Reworking a helical minibinder against a SARP family transcriptional activator

The target is a DNA-binding SARP family transcriptional activator from Micromonospora, and the chain used may be only one domain of it. The binder is an 85-residue minibinder built from four helices.

Target sequence: MEIRVLDGLSVQLPAGTLQLGTPKQQVVFALLTVQVGRLVTVDELVDELWADRPPRSAIANVRTYAANLRRTFEASPAGRGVIERQRNGYRLVVDPDQVDVFRFELERNAGREAPAVGDLDSARQLLERALARWRVRCSLASRSGLSSPPEPLRSKRSGC
Starting binder sequence: MDRERLRELLARARRVIDALEAGSPEAEPHFADLKRFREEHGDEDEAFFNYIVRLVVLVAGRDPGPLIYAWVRRRLAELEERLRR

The predicted pose of the binder on its target:
């Protein structure tokens, strides 16, 4: 199993690429991944998703996102136990060498040549796709979507 | 490796990240500037250009919170510190 933070946030299993779900669910997975091996509390996940303006259902939503991720991983034997539930949060339980950004840093710290993270053409494509997603979010924020939750940063809604 | 060129890359990445977190319209021109800089200079230090650009991609279009932004900034700061040595 390989977790690719530096390749558009994806998980590679022997059976293929794992589907990580909705945008907010992907943010949950991203935070667990950059904090690999450490407990991320439900409160930290709530703050990451909504900052100072969580919905009343925020805790339940976080638990749903984490349960969906766990179910997706547990559909494969290689994914069992990868997302550990604890009383107050969740932990990604993988070897840091299975995460591309941490493998890159481990090799760099050991004085070896950094492993390839992809080529410049794929980096350009990822950057263009990220910009396209950002433009869509700005367009939706400008239209003041009636079902959209409050943004944590006021300028994000008006500054697009 | 050209240390000044890498400093200019890191500065451009930081401007994008700051504008994204703030929700500023400056994110768009800073994206364009980062993209142009990579196209003009990327072949000389491909590994670092890829790493820095892909860190920007992690936050761009995902609307994460302060913990992921802080993590990305820490990675950029670690690279900047190495360029001072």
């Amino acid at each position: 199993m390989e977790i690719r933070v530096l390749d558009g946030l994806s998980v590679q299993l022997p059976a293929g690429t794992l589907q990580l779900g909705t945008p907010k669910q992907q943010v949950v997975f991203a935070l667990l991944t950059v904090q690999v091996g450490r407990l991320v509390t439900v409160d930290e996940l709530v703050d990451e998703l909504w900052a100072d303006r969580p919905p009343r259902s925020a805790i339940a939503n976080v638990r749903t996102y984490a349960a969906n991720l766990r179910r997706t991983f547990e559909a494969s034997p290689a994914g069992r136990g990868v997302i550990e539930r604890q009383r107050n949060g969740y932990r990604l339980v993988v070897d840091p060498d299975q995460v591309d950004v941490f493998r890159f840093e481990l090799e760099r710290n050991a004085g070896r040549e950094a492993p390839a993270v992809g080529d410049l053409d794929s980096a350009r494509q990822l950057l263009e796709r990220a910009l396209a997603r950002w433009r869509v979010r700005c367009s939706l924020a400008s239209r003041s979507g009636l079902s959209s939750p409050p943004e944590p940063l006021r300028s994000k809604r008006s500054g697009c | 490796m050209d240390r000044e060129r890498l400093r200019e890359l890191l500065a451009r990445a930081r401007r994008v990240i700051d504008a994204l977190e703030a929700g500023s319209p400056e994110a768009e021109p800073h994206f364009a500037d980062l993209k142009r800089f990579r196209e003009e200079h990327g072949d000389e230090d491909e590994a670092f250009f890829n790493y820095i650009v892909r860190l920007v991609v992690l936050v761009a279009g995902r609307d994460p919170g302060p913990l992921i932004y802080a993590w990305v900034r820490r990675r950029l700061a670690e690279l900047e510190e190495r360029l001072r040595r």

Every structure described here, and every verdict on whether an edit raised, lowered or preserved binding, was computed, not measured. Each trial was compared with the running best, the design that later trials build on.

The site combines greasy patches with charged residues around them. At one end, the binder's L20, A27 and E28 met the target's W134, while F31 packed against L127 and L131. K35 formed a salt bridge with E128. Helix 3 of the binder ran through the middle: N50 reached the backbone of G118, Y51 sat among L6, V101 and F104 with a hydrogen bond to E105, V53 and V57 covered A123, L126, L127 and A130, and R54 paired with D7. Beyond it, R62 reached G8, L9 and Q26. On the far side, the binder's G65, L67 and I68 lay against the target's A30, L31, E44 and E48, and W71 rested on V34, V101 and F102.

Trial 1 made the edit L67→Q. L67, at the start of the binder's helix 4, packed on the target's L31 and E44, and its backbone hydrogen-bonded to E48. What this edit did to predicted binding was weaken it, and by a wide margin. The model no longer settled on a placement it could trust, so there are no new contacts to read. A likely reason is that glutamine puts a polar group where leucine had been packing against L31.

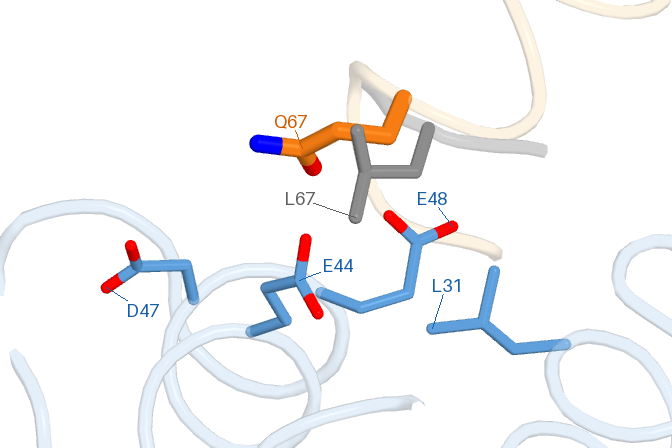
The L67→Q edit laid onto the earlier design's pose, near target residues L31, E44, D47 and E48, with the old side chain gray, the new one orange and the target's residues blue. In every panel, a dashed line is a polar contact in that particular model; the text follows the consensus of the predictions, so the two can differ.

Trial 2 made the edit E46→I. E46, on the binder's helix 3, packed on the target's L120. Modelled in complex with the target, the variant was seemingly no different as a binder, and the running best stayed as it was. I46 made only slight contact with L120, and the binder's R82 no longer packed on R108. Exchanging a charge for a greasy side chain had little predicted effect, which suggests that this position contributes little.

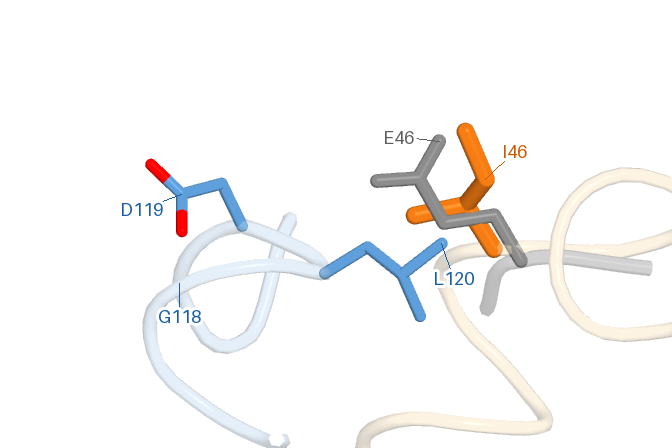
The E46→I edit beside target residues G118, D119 and L120.

Trial 3 combined A27→Y + E39→Y + L55→I. A27 packed on the target's W134, E39 had no lasting contact with the target, and L55 packed on L6. In silico, the variant's affinity declined relative to the running best. Y27 reached both L131 and W134, and Y39 still touched nothing steadily, but I55 only grazed L6. The binder's E28 also lost its packing on W134. The weaker contact at L6 may have contributed, though three edits made together cannot be separated.

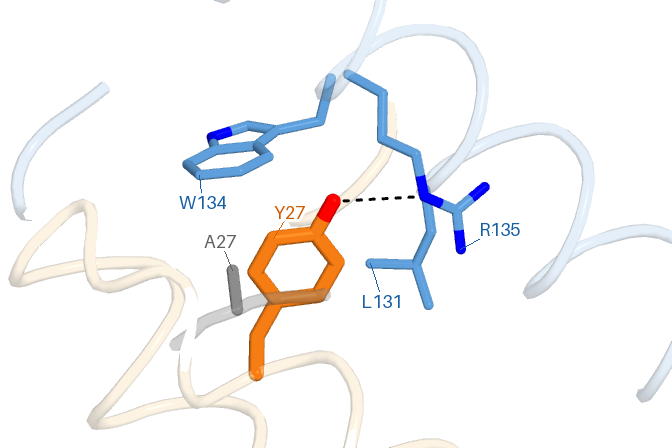
The A27→Y edit beside target residues L131, W134 and R135.

Trial 4 made the edit G23→T. G23 sits in the loop between the binder's first two helices and only brushed the target's G159 and C160. What the edit did to predicted binding was leave it about as it was, so it was not carried forward. T23 made similarly light contact with K156, S158 and C160. A small polar side chain seems to be tolerated at this edge of the interface, where little was at stake.

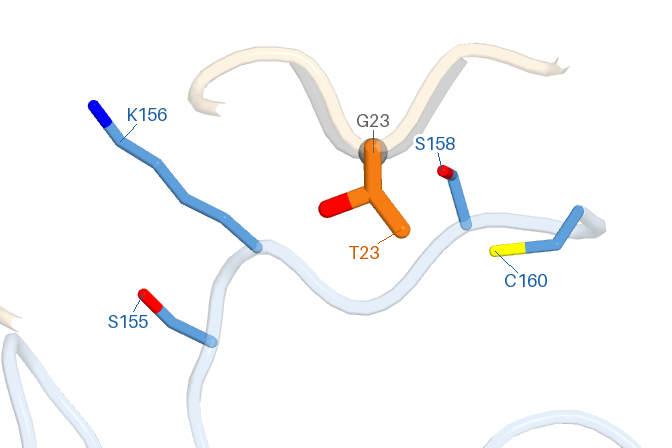
The G23→T edit beside target residues S155, K156, S158 and C160.

Trial 5 returned to position 46 with E46→K, again replacing a glutamate that packed on the target's L120. The variant, modelled in complex with the target, was seemingly no different as a binder. K46 had no lasting contact with the target. Elsewhere, the binder's L34 gained packing on L127 and A60 on A130, while E28 lost W134 and R82 lost R108. Since neither a greasy residue nor a reversed charge changed the prediction much, the contact with L120 appears dispensable.

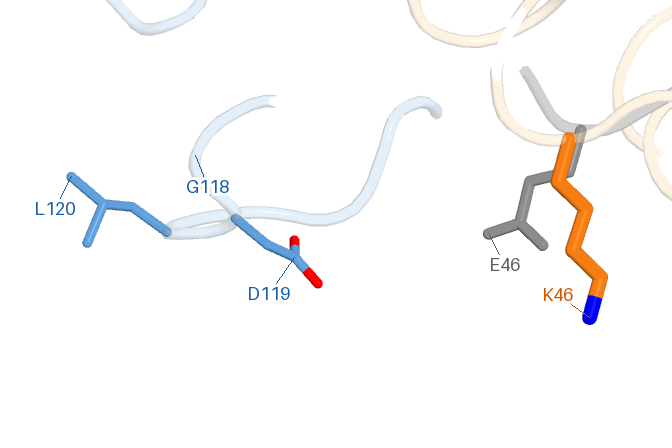
The E46→K edit beside target residues G118, D119 and L120.

Trial 6 made the edit I68→F. I68, one residue along from L67, packed on the target's A30, L31 and E48, with a backbone hydrogen bond to E48. In silico, the variant's affinity declined sharply relative to the running best. The model found no placement to rely on, so the contacts of F68 are unknown. Phenylalanine is just as greasy but larger, so a lack of room is the likelier explanation.

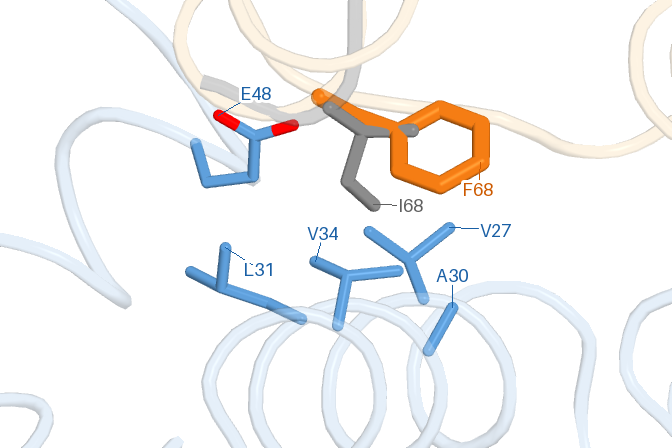
The I68→F edit laid onto the earlier design's pose, near target residues V27, A30, L31, V34 and E48.

Trial 7 combined A22→M + G23→H + G65→N. A22 had no steady contact and G23 only a light one with the target's G159 and C160. G65, in the loop before helix 4, was joined to E48 by hydrogen bonds from its backbone. What the three edits did to predicted binding was weaken it severely. Again no dependable pose emerged. A side chain at position 65 could have disturbed the close backbone contact with E48, but nothing here isolates that edit from the other two.

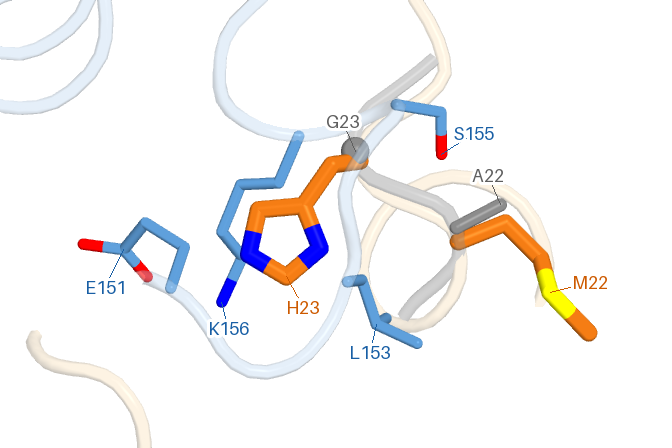
The G23→H and A22→M edits laid onto the earlier design's pose, near target residues E151, L153, S155 and K156.

Trial 8 combined L20→I + F31→Y + W71→R. L20 packed on the target's W134, F31 on L127 and L131, and W71 on V34, V101 and F102. The variant, modelled in complex with the target, was seemingly a much weaker binder. The binder adopted a different pose: I20 had no steady contact, Y31 met E48 instead of the two leucines, and R71 lay against L6 and F104. Putting a charge in place of a large aromatic among greasy residues is a plausible cause, but the edits came as a set.

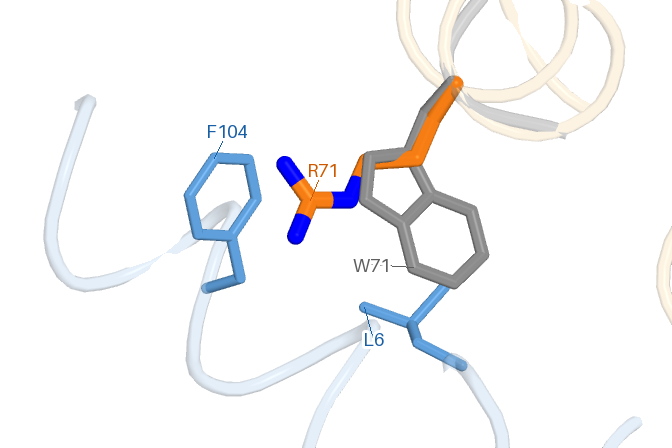
The W71→R edit beside target residues L6 and F104, with the old binder laid onto the new pose.

Trial 9 made the edit F31→Y alone. In the running best, F31 on the binder's helix 2 packed on the target's L127 and L131. In silico, the variant's affinity improved over the running best, and F31→Y was carried forward. Y31 kept both leucines and added packing and a hydrogen bond with E128. The binder's R38 also no longer sat close to the like-charged R124. The likely gain is that tyrosine stays aromatic while its hydroxyl gives the neighboring glutamate a polar partner.

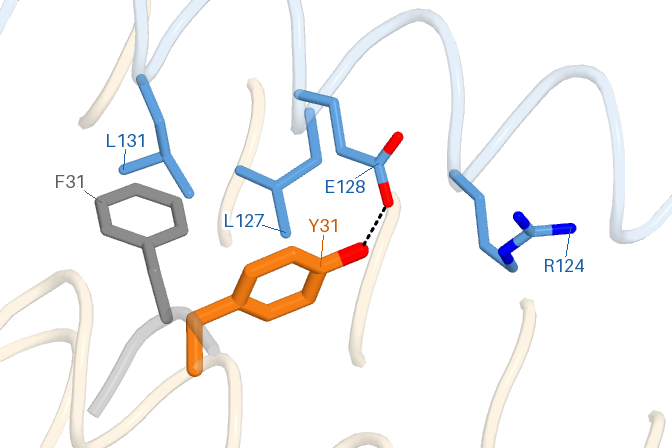
The F31→Y edit beside target residues R124, L127, E128 and L131.

Trial 10 made the edit L67→Q again, now in the background carrying Y31. L67 still packed on the target's L31 and E44, with its backbone bonded to E48. What the edit did to predicted binding was weaken it, once more by a wide margin. No trustworthy pose came back this time either. The same result in two backgrounds strengthens the inference that a greasy side chain is needed here.

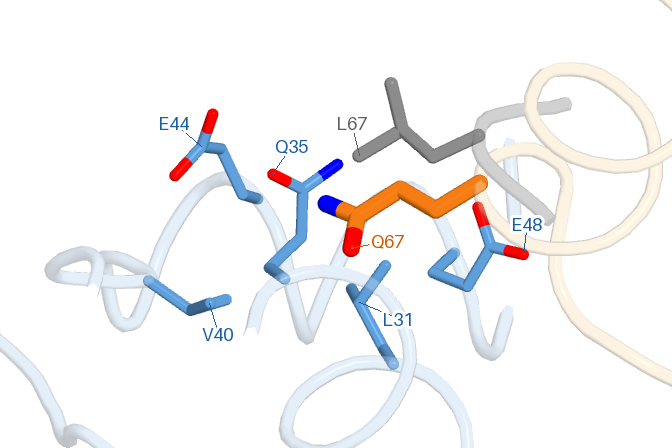
The L67→Q edit laid onto the earlier design's pose, near target residues L31, Q35, V40, E44 and E48.

Trial 11 made the edit R54→H. R54, in the middle of the binder's helix 3, formed a salt bridge with the target's D7, hydrogen-bonded to S122 and to the backbone of L6 and D119, and packed on L6, V117, G118 and A123. The variant, modelled in complex with the target, was seemingly a weaker binder. H54 kept only its packing on L6, and the binder's Y31 lost its hydrogen bond to E128. Histidine is shorter and usually uncharged, so it probably could not replace arginine's many polar contacts.

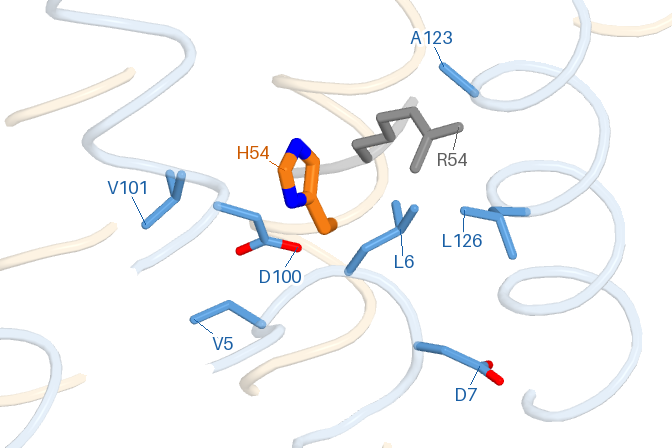
The R54→H edit beside target residues V5, L6, D7, D100, V101, A123 and L126.

Trial 12 combined E21→L + N50→H + R82→K. E21 had no steady contact, N50 packed on the target's L120 and hydrogen-bonded to the backbone of G118, and R82 hydrogen-bonded to N109 while sitting near the like-charged R108. In silico, the variant's affinity declined greatly relative to the running best. Yet H50 kept its bond to G118 and K82 its bond to N109, while L21 just touched L153. Farther away, the binder's V53 lost L127, L58 lost V5 and R62 lost Q26. These contacts do not fully explain so large a drop.

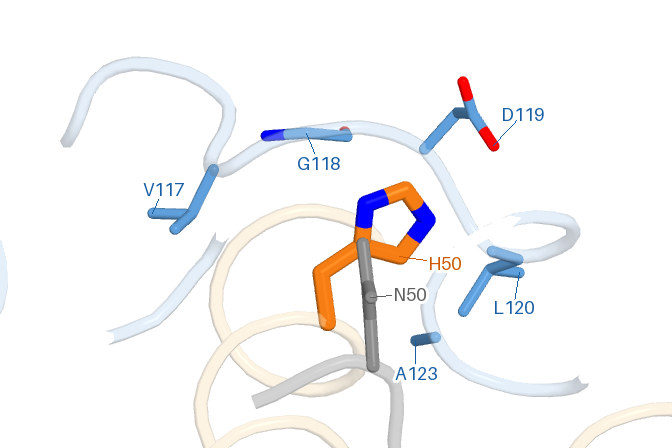
The N50→H edit beside target residues V117, G118, D119, L120 and A123.

Trial 13 combined D63→A + P64→V + R82→Y. D63 lightly touched the target's V27, R137 and G159, P64 packed on V27, and R82 bonded to N109 close to the like-charged R108. What the edits did to predicted binding was strengthen it, and all three were carried forward. A63 and V64 made only light contacts, while Y82 packed on R108. Replacing a positive charge beside an arginine with an aromatic ring may have helped, but the three edits were never tested apart.

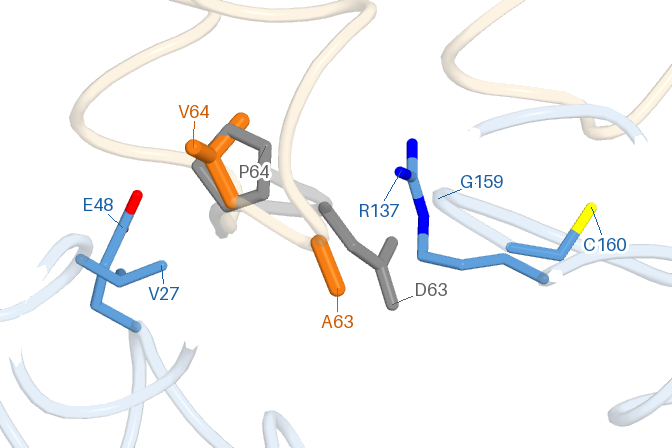
The D63→A and P64→V edits beside target residues V27, E48, R137, G159 and C160.

Trial 14 combined A47→L + R62→S + I68→V. A47 packed on the target's A114. R62 packed on L9, hydrogen-bonded to Q26 and the backbone of G8, and used its own backbone to reach R137. I68 packed on A30, L31 and E48. The variant, modelled in complex with the target, was seemingly a weaker binder. L47 moved to F104, S62 kept only the backbone bond to R137, and V68 kept A30 and L31 but not its packing on E48. Serine's loss of arginine's polar reach is one likely contributor among the three.

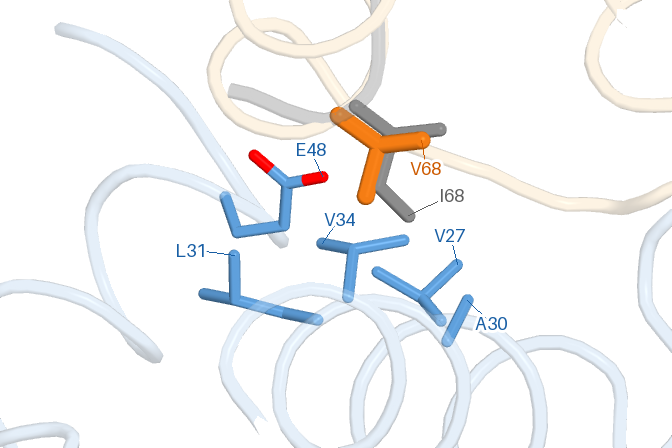
The I68→V edit beside target residues V27, A30, L31, V34 and E48.

Trial 15 made the edit A60→I. A60, near the end of the binder's helix 3, packed on the target's A130, and its backbone hydrogen-bonded to R137. In silico, the variant's affinity was about on par with the running best. I60 still packed on A130 but lost the bond to R137, and Y31 lost its bond to E128. R38 gained packing on R124. Small gains and losses may have offset each other, though the contacts do not settle it.

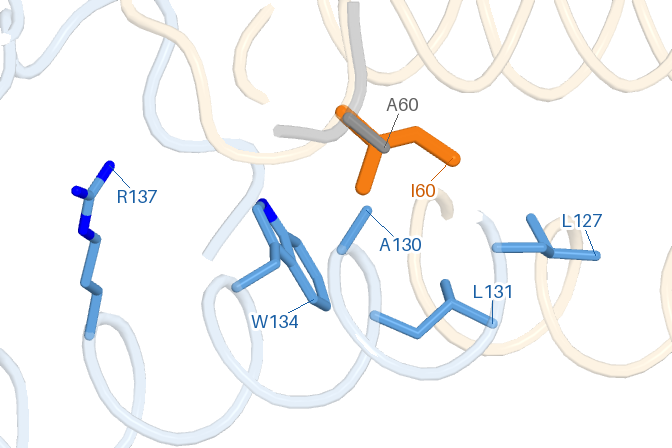
The A60→I edit beside target residues L127, A130, L131, W134 and R137.

Trial 16 made the edit A22→T. A22, at the end of the binder's first helix, only skimmed the target's R157. What the edit did to predicted binding was leave it about as it was. T22 touched R157 just as lightly, so a small polar side chain probably changed little because there was little contact to change.

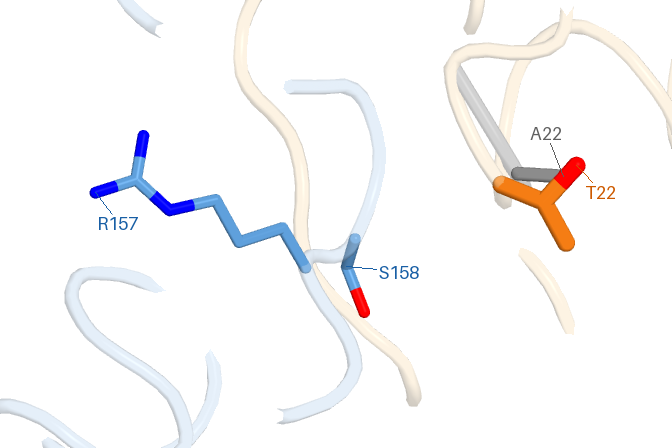
The A22→T edit beside target residues R157 and S158.

Trial 17 combined E21→R + E28→K + Y51→K. E21 held the target's G159 through a backbone-to-backbone hydrogen bond, E28 formed a salt bridge with R135, and Y51 packed on L6, F104 and E105 with a hydrogen bond to E105. The variant, modelled in complex with the target, was seemingly a far weaker binder. The pose shifted, R21 and K28 had no steady contacts, and K51 packed on F104 and L131. Placing a positive charge at position 28, opposite R135, probably hurt, but the share of each edit is unknown.

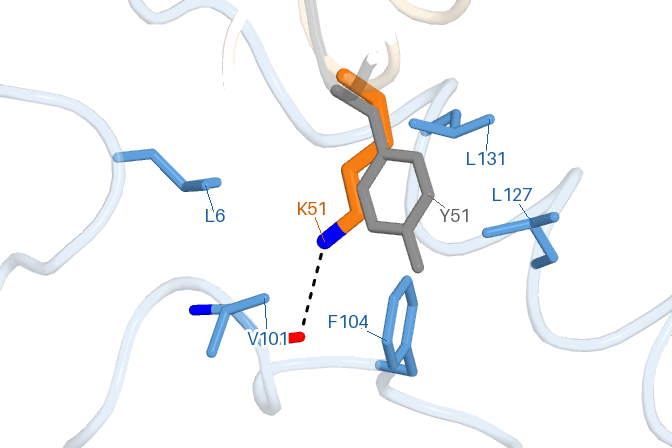
The Y51→K edit beside target residues L6, V101, F104, L127 and L131, with the old binder laid onto the new pose.

Trial 18 combined N50→Q + A63→G + I68→A. N50 packed on the target's V117 and L120 and hydrogen-bonded to the backbone of G118, A63 made light contacts around V27 and E48, and I68 packed on A30, L31 and E48. In silico, the variant's affinity declined markedly relative to the running best. The model gave no pose worth interpreting. Alanine at 68 would offer less greasy surface than isoleucine, which may be part of the reason, but the edits were not separated.

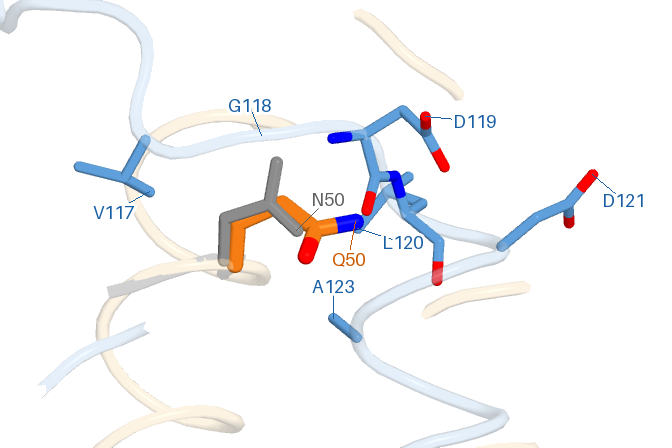
The N50→Q edit laid onto the earlier design's pose, near target residues V117, G118, D119, L120, D121 and A123.

The overall best was therefore the design from trial 13, which carries F31→Y, D63→A, P64→V and R82→Y and was predicted to bind better than the starting design.

Final binder sequence: MDRERLRELLARARRVIDALEAGSPEAEPHYADLKRFREEHGDEDEAFFNYIVRLVVLVAGRAVGPLIYAWVRRRLAELEEYLRR

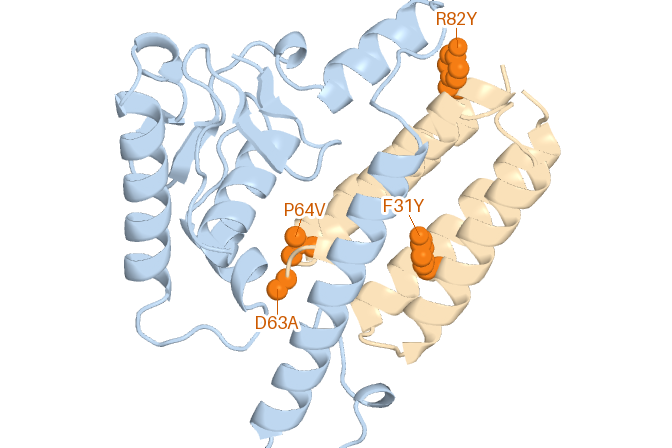
The whole final complex, with the target pale blue, the binder pale orange and the side chains that differ from the start shown as orange spheres.

What the predictions favor for this target is a binder that fills its greasy patches and answers the charges beside them. The firmest lesson is at position 67, where leucine packs on the target's L31 and E44 and glutamine failed in two backgrounds. Next to it, I68 looks best left as isoleucine: phenylalanine alone was much worse, and the sets containing valine or alanine also lost ground, though those edits were not isolated. Position 31 favors tyrosine, which covers L127 and L131 and also meets E128. Position 54 favors arginine, whose long, charged side chain serves D7, S122 and the backbone of L6 and D119.

Other positions deserve more caution. W71, Y51, N50, E28, R62 and G65 all make substantial contacts in the final model, and every set that changed one of them was predicted to do worse, but none was tested alone. Keeping an aromatic at 71 and 51, a negative charge at 28 facing R135, and arginine at 62 is the prudent reading. At position 82, tyrosine on R108 came with an improvement and lysine with a large loss, each alongside other edits, so the preference for an aromatic there is only suggestive.

Positions 22, 23, 46 and 60 each accepted at least one single edit with little predicted change, leaving them freer for other needs. The main things to avoid are polar groups against L31, oversized side chains facing A30 and L31, and, more tentatively, positive charges close to the target's arginines.